The target, a beta-hydroxyacyl-ACP dehydratase from a Myxococcales bacterium: MRWWFLDRIDALTSGETARGRKGCAGSEDYFADHFPGFPVVPGVVQIEALAQLSGKLVEVTVYDTDRRWVWPILSMVRKAKFRRFVRPGDTLVLHSKLLEIRQESAICRVHGEVDGAKTIDAELLFVFSPEGLDGDEAQAKLERLERENLKILWPGYADWARAHTPEAP

The starting design, a 64-residue minibinder: HNFSDEEIQAINLYSSLVLLLKMIPDGKYPKLVLKDGVMQWDEIINKKELIKLIKETKEKYFGI

The predicted pose of the binder on its target:
Amino acid sequence: MRWWFLDRIDALTSGETARGRKGCAGSEDYFADHFPGFPVVPGVVQIEALAQLSGKLVEVTVYDTDRRWVWPILSMVRKAKFRRFVRPGDTLVLHSKLLEIRQESAICRVHGEVDGAKTIDAELLFVFSPEGLDGDEAQAKLERLERENLKILWPGYADWARAHTPEAP
Amino acid sequence: HNFSDEEIQAINLYSSLVLLLKMIPDGKYPKLVLKDGVMQWDEIINKKELIKLIKETKEKYFGI
Repeated sequence: MRWWFLDRIDALTSGETARGRKGCAGSEDYFADHFPGFPVVPGVVQIEALAQLSGKLVEVTVYDTDRRWVWPILSMVRKAKFRRFVRPGDTLVLHSKLLEIRQESAICRVHGEVDGAKTIDAELLFVFSPEGLDGDEAQAKLERLERENLKILWPGYADWARAHTPEAP
Repeated sequence: HNFSDEEIQAINLYSSLVLLLKMIPDGKYPKLVLKDGVMQWDEIINKKELIKLIKETKEKYFGI
């Protein structure tokens, strides 16, 4: 992704839930325009951070069930309600719960919080090809990149990967 | 600042639309709107439509 808004996956239970975080440093570009004298994290940044966490939850879940990597793309946002502003210096804690998964789509219920107070809740719909990318080389490249991203983001990756590393690739 | 629920939604919506335009100057954009007090998106729009939506959002929720 061009925007890297998910900083860590603190917990992930395949087929169920994930929790992560985004640090909101005052140096981030969007604070300059939103707004002078009143810096806030725009709603779409919060949504994208939640979508990135949810995408990882979907990826791991599909791999655990189908042994295929997919690339979930956020296709809809439903009922996004903002409850509090997120400010420079906040840590936005991200929560995603998988409500439904199908061969070509998934629905996650998500929320964010700062200091235990909810900032946003929403439902996010993702679409993906159940076959992944066209061509074995493109698929292998996708899987390698996503595994490397998970290694960076998720301290639990090594334990997950050992349990799910195939004897035959 | 002591903002109403409606003001919080409007500020988050407006700032989102402006950020999308700045970060994706010639792309395709989610049509973010408020319906029944919540933000939603299920449609893609082009740059001209986004600029119009920003203006309409500013006028509708901030009166300018």

The binder's first helix lies across the target's His34, Phe35, Pro42, Gly43, Val44, Phe82 and Phe85, while its second strand pairs with the target's backbone at Val77 and Ala80. All structures and binding effects here come from computation, not measurement. Each round edits the template, the best binder so far.

What affinity change is expected with alanine in place of Ser15 and tyrosine in place of Lys22?

A large decrease. Ala15 keeps serine's packing on the target's His34, Phe35 and Pro42, adding a backbone hydrogen bond to His34. Tyr22 trades a salt bridge with the target's Asp33 for contact with its Trp3. Losing that charge pair may be costly, though neither edit is tested alone.

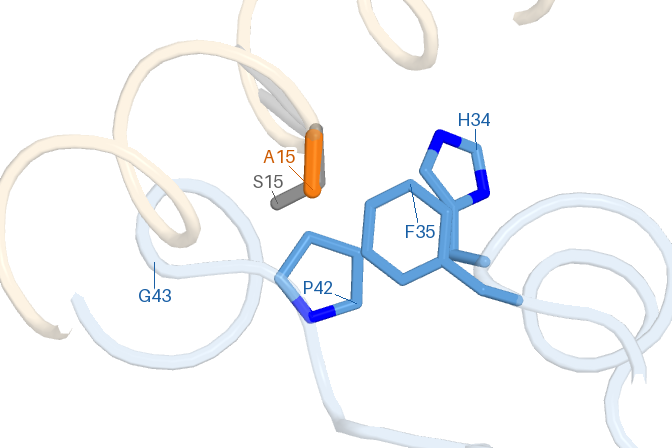
Alanine in place of Ser15 near the target's His34, Phe35 and Pro42, with the old side chain gray, the new one orange and target residues blue. Dashes in these pictures mark polar contacts in a single prediction; the text follows the consensus of the predictions, so the two can differ.

If threonine in place of Ser15 and tyrosine in place of Gln40 were the only differences from the template, would predicted binding remain the same?

Yes, roughly. Thr15 keeps serine's hydroxyl and packing partners. Tyr40 rests against the target's Arg78, which glutamine only grazes, but the added contact brings no evident benefit.

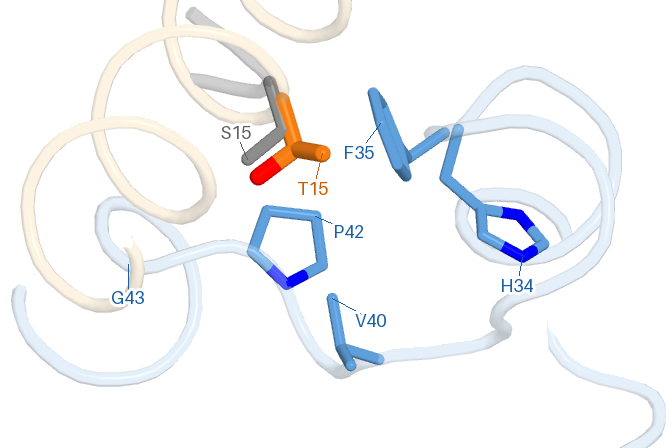
Threonine in place of Ser15, with the target's His34, Phe35 and Pro42.

For predicted binding, is the variant with alanine in place of Leu19, leucine in place of Met23 and tyrosine in place of Gln40 an improvement or a regression?

Neither; it performs on par. Ala19 still touches the target's Pro42 but falls short of Tyr30. Leu23 shifts from the target's Trp3 to its Met1 and Phe5, and Tyr40 lies along its Arg78 and Lys79. Gains and losses may cancel.

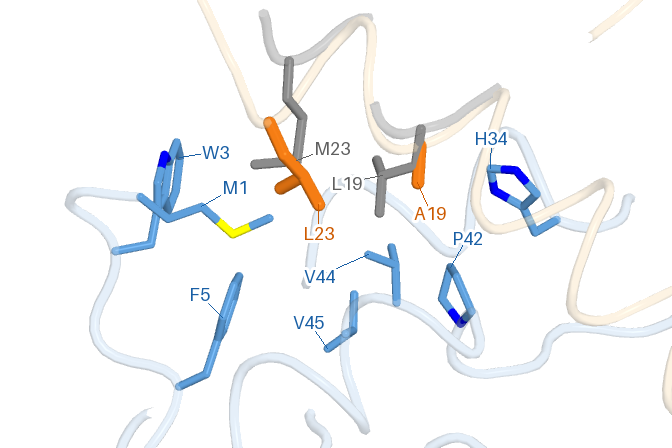
Alanine in place of Leu19 and leucine in place of Met23, with the target's Met1, Trp3, Phe5 and Pro42.

How is affinity expected to change with lysine in place of Val18 and valine in place of Met39?

It increases, and this variant becomes the template. Lys18 still packs against the target's His34, and Val39 retains the backbone bond to its Ala80 and the contact with Phe82. Valine generally suits strands and lysine helices, which may help where the contacts explain little.

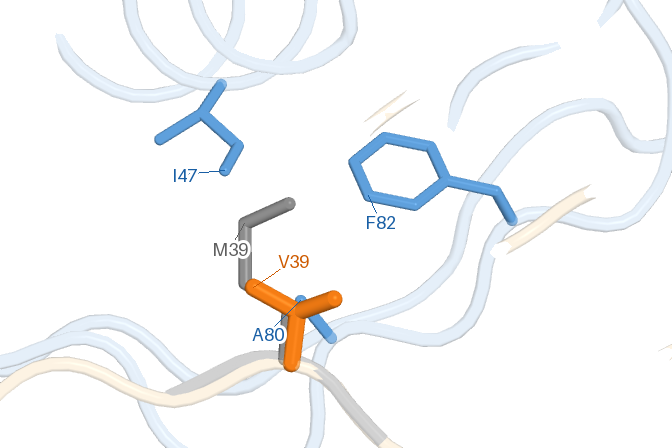
Valine in place of Met39, with the target's Ile47, Ala80 and Phe82.

With aspartate in place of Val38, leucine in place of Trp41 and proline in place of Asp42, would modelled binding stay the same?

No, it would fall sharply, with no reliable bound structure. In the template, these positions cover the target's Lys79, Lys81 and the stretch from Leu74 to Val77. Proline lacks a backbone NH and aspartate is a poor strand former, so the strand pairing may be disrupted.

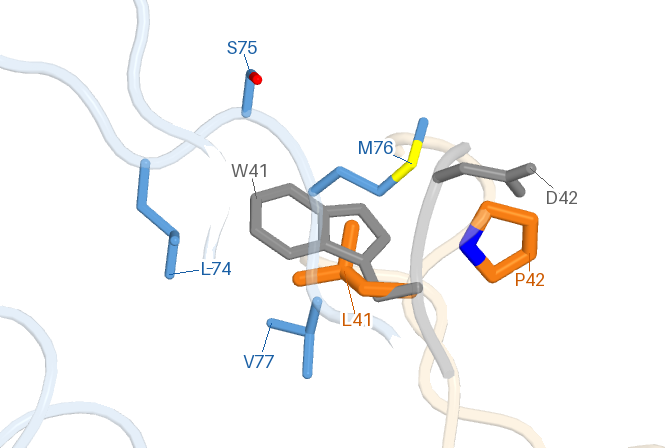
Leucine in place of Trp41 and proline in place of Asp42, with the target's Leu74 to Val77.

Do valine in place of Ser16, aspartate in place of Leu19 and tyrosine in place of Met23 improve or worsen predicted binding?

They worsen it greatly, leaving the binder's placement uncertain. Ser16 hydrogen-bonds to the target's backbone at Gly43 and Val44, which valine's side chain cannot do. Aspartate would bring charge to where Leu19 meets the target's Tyr30, Pro42 and Val44. Either could hurt, as could a bulkier replacement for Met23 beside the target's Trp3 and Phe5.

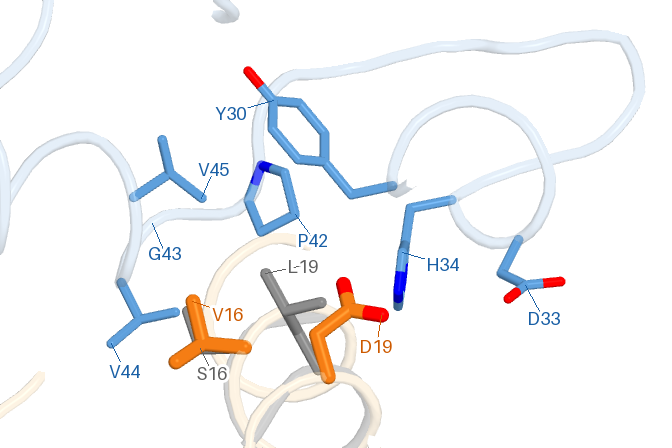
Aspartate in place of Leu19 and valine in place of Ser16, laid onto the earlier design's pose by the target's Tyr30, Pro42, Gly43 and Val44.

What is the expected affinity change with valine in place of Asn12 and isoleucine in place of Met23?

A decrease. Val12 bonds to the target's Gly43 through its backbone and touches Phe82 and Phe85, but lacks asparagine's polar side chain. Ile23 keeps the target's Trp3 and loses Phe5. Both new side chains branch close to the backbone, which may unsettle the helix.

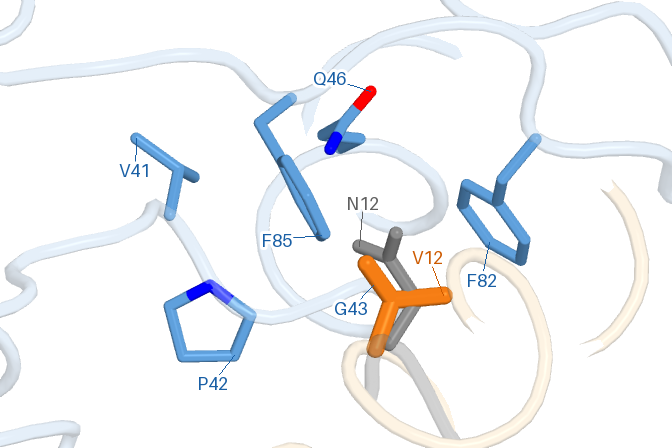
Valine in place of Asn12, with the target's Gly43, Phe82 and Phe85.

Would computed binding hold steady with methionine in place of Leu32 and tyrosine in place of Val38?

No, it would increase, so both edits enter the template. Met32 still meets the target's Val44, and Tyr38 its Lys79 and Lys81. An aromatic ring may cover those long lysine chains better, but the unchanged partners leave the cause open.

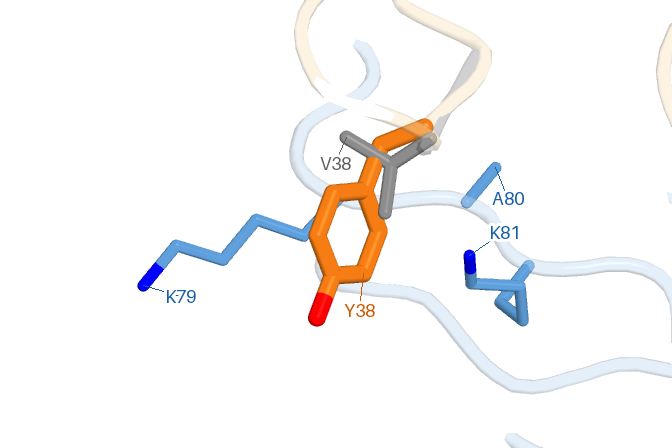
Tyrosine in place of Val38, with the target's Lys79, Ala80 and Lys81.

Is the variant with asparagine in place of Gln9, methionine in place of Val39 and phenylalanine in place of Trp41 a predicted improvement or regression?

A regression. Asn9 keeps the hydrogen bond to the target's Phe82 backbone but no longer reaches Lys81, which also loses its salt bridge with the binder's Asp5. Met39 adds packing on the target's Ile47 and Ala80, while Phe41 exchanges the target's Leu74 for Met76. The losses around Lys81 may outweigh the additions.

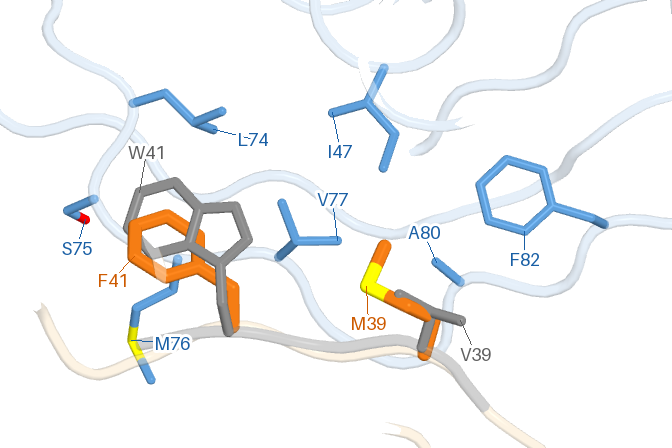
Methionine in place of Val39 and phenylalanine in place of Trp41, with the target's Ile47, Met76, Val77 and Phe82.

What happens to expected affinity with threonine in place of Ser15 and alanine in place of Leu19?

It drops steeply, and no dependable pose emerges. Both original residues press on the target's Pro42, with Leu19 also covering Tyr30 and Val44. Each edit appears in an earlier neutral variant, so their combination, the changed template or the absence of Tyr40 may matter.

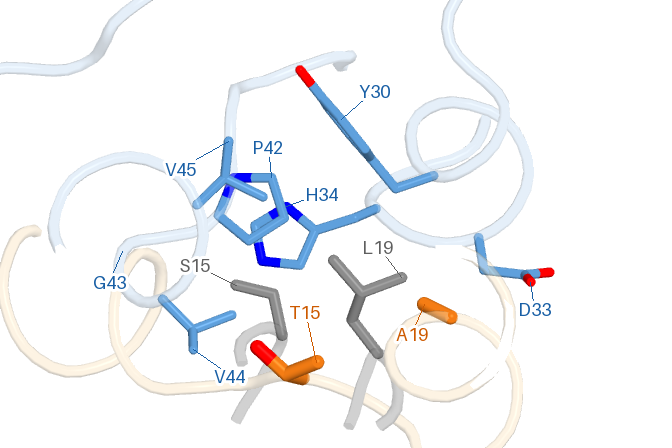
Threonine in place of Ser15 and alanine in place of Leu19, with the target's Tyr30, His34, Pro42 and Val44.

If tyrosine in place of Gln40 and isoleucine in place of Trp41 were the only edits, would predicted binding remain the same?

Yes, about the same. Tyr40 gains the target's Arg78 and Lys79. Ile41 gives up the target's Leu74 and Ser75 but preserves the backbone bond to Val77, suggesting that strand pairing may matter more than the large ring.

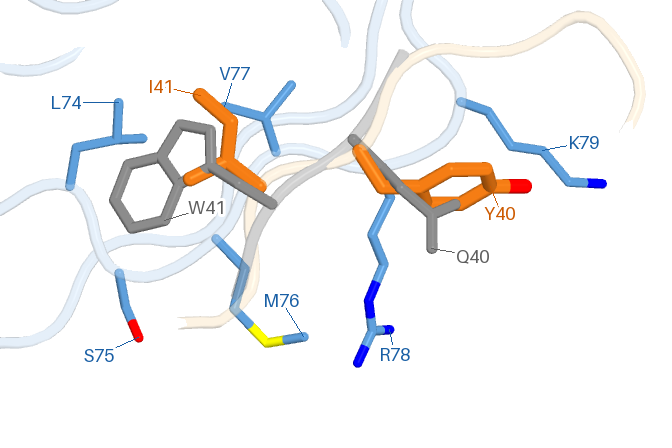
Isoleucine in place of Trp41 and tyrosine in place of Gln40, with the target's Leu74 to Lys79.

In modelled binding, are histidine in place of Asn12 and leucine in place of Val39 a step forward or back?

Neither; they match the template. His12 adds contact with the target's Phe85 but loses the hydrogen bond to Gly43, possibly an even trade. Leu39 maintains the strand pairing and adds packing on the target's Ala80.

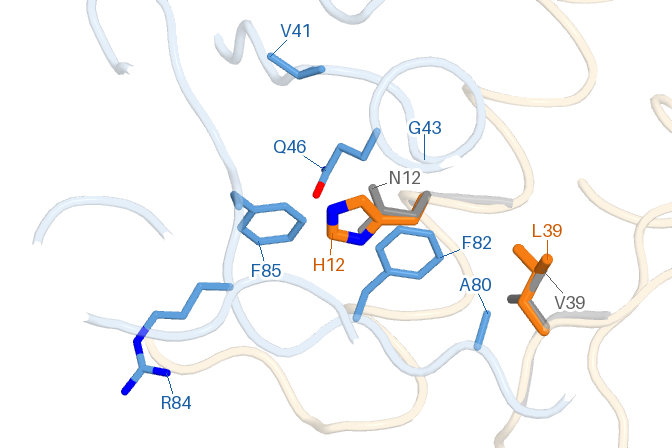
Histidine in place of Asn12 and leucine in place of Val39, with the target's Gly43, Ala80, Phe82 and Phe85.

What affinity change is expected with glutamate in place of Gln9 and valine in place of Leu19?

A large decrease. Glu9 forms a salt bridge with the target's Lys81, but the binder's Asp5 loses its own. Val19 trades the target's Tyr30 for His34. Tyr30 is also lost in an earlier neutral variant, so these contacts do not readily explain the size of the drop.

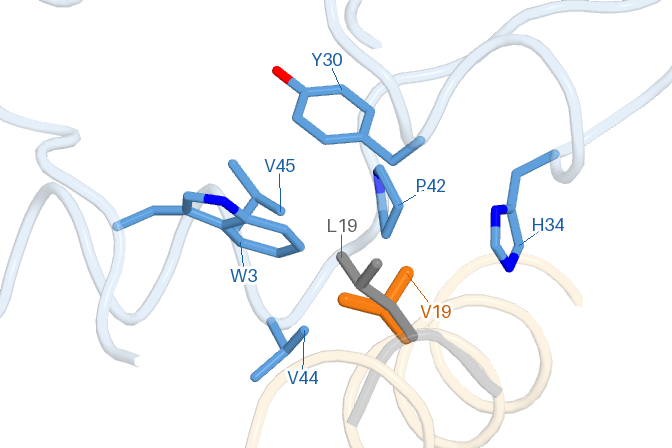
Valine in place of Leu19, with the target's Tyr30, His34, Pro42 and Val44.

With methionine in place of Ile11, histidine in place of Asn12 and tyrosine in place of Gln40, would predicted binding be unchanged?

No, it would increase, and the template takes all three edits. Met11 extends isoleucine's packing on the target's Phe35 and Phe85 to Phe38. His12 now reaches the target's Phe85, hydrogen-bonds to Gln46 and holds Gly43 through its backbone, while Tyr40 covers the target's Arg78 and Lys79. Fuller coverage of the aromatic patch may help, though no single edit can take the credit.

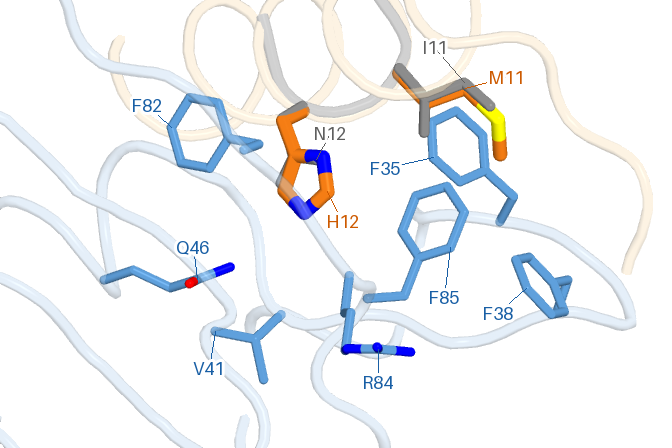
Histidine in place of Asn12 and methionine in place of Ile11, with the target's Phe35, Phe38, Gln46 and Phe85.

Are phenylalanine in place of Ile24 and isoleucine in place of Pro25 an improvement or a regression in computed binding?

A large regression, without a trustworthy pose. Ile24 leans on the target's Trp3, whereas Pro25 has no lasting target contact. Proline restricts the backbone, so replacing it may loosen the binder's loop.

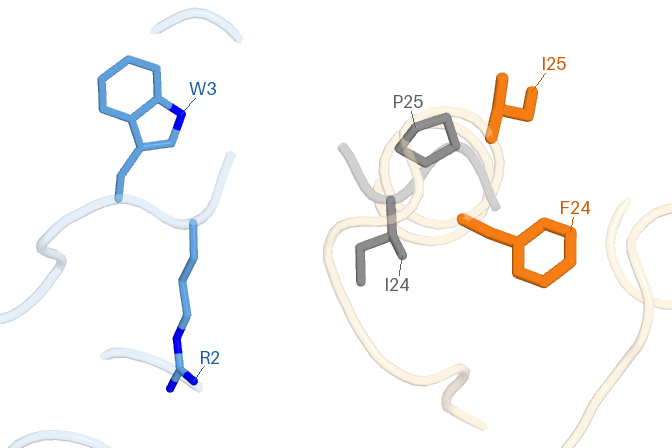
Phenylalanine in place of Ile24 and isoleucine in place of Pro25, with the target's Arg2 and Trp3.

How is affinity expected to respond to methionine in place of Ser16 and valine in place of Gly37?

It decreases sharply, and the binder cannot be placed with confidence. Methionine removes the hydroxyl suited to the target's Gly43 and Val44 backbone. Gly37 bonds through its backbone to the target's Lys81, perhaps from a loop shape that valine cannot easily adopt.

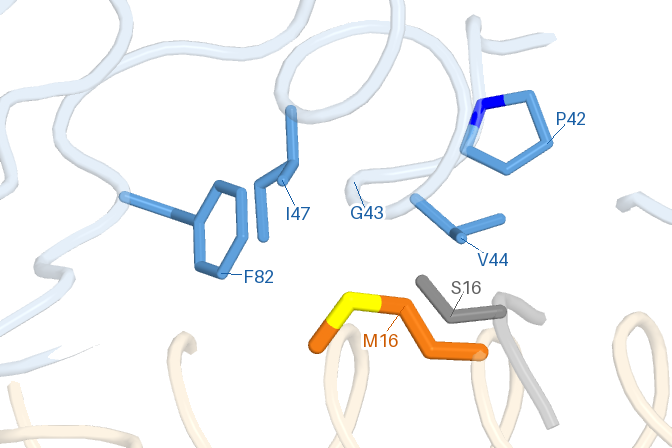
Methionine in place of Ser16, with the target's Pro42, Gly43 and Val44.

If asparagine in place of Lys18 and phenylalanine in place of Lys22 were the only differences, would predicted binding remain the same?

No, it would decrease. Asn18 only brushes the target's His34, and Phe22 forfeits the salt bridge with its Asp33 without finding another steady partner. This edge of the site seems to suit long, positively charged side chains.

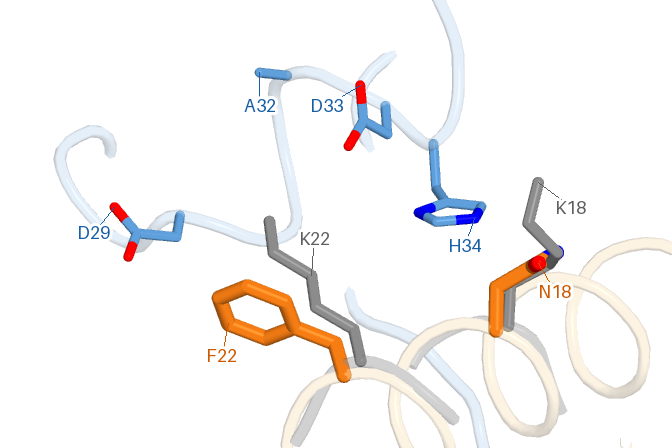
Phenylalanine in place of Lys22 and asparagine in place of Lys18, with the target's Asp33 and His34.

The best design overall carries Met11, His12, Lys18, Met32, Tyr38, Val39 and Tyr40, and is predicted to bind far better than the start: HNFSDEEIQAMHLYSSLKLLLKMIPDGKYPKMVLKDGYVYWDEIINKKELIKLIKETKEKYFGI

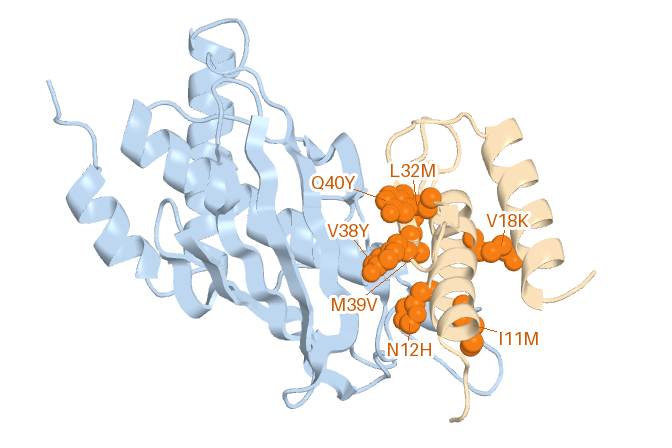
The whole final complex, with the target pale blue, the binder pale orange and side chains that differ from the start as orange spheres.

What does this target want from a binder? Although edits are only tested in groups, the predictions favor a helix with methionine at 11 and histidine at 12 against the target's phenylalanine patch, a small serine at 15, and a serine at 16 bonding to the target's Gly43 and Val44 backbone. Further along, they favor leucine at 19 over the target's Pro42, and lysines at 18 and 22 facing its His34 and Asp33.

They also favor a binder strand paired with the target's Val77 and Ala80, with valine or leucine at 39, tyrosines at 38 and 40 along the target's basic side chains, and a hydrophobic residue at 41. The binder's Asp5 and Gln9 seem worth keeping near the target's Lys81 and Phe82. Edits to avoid, judging by the variants that carry them, include hydrophobic residues at 16, aspartate or valine at 19, aromatics at 22, proline at 42, and replacing the binder's Pro25 or Gly37.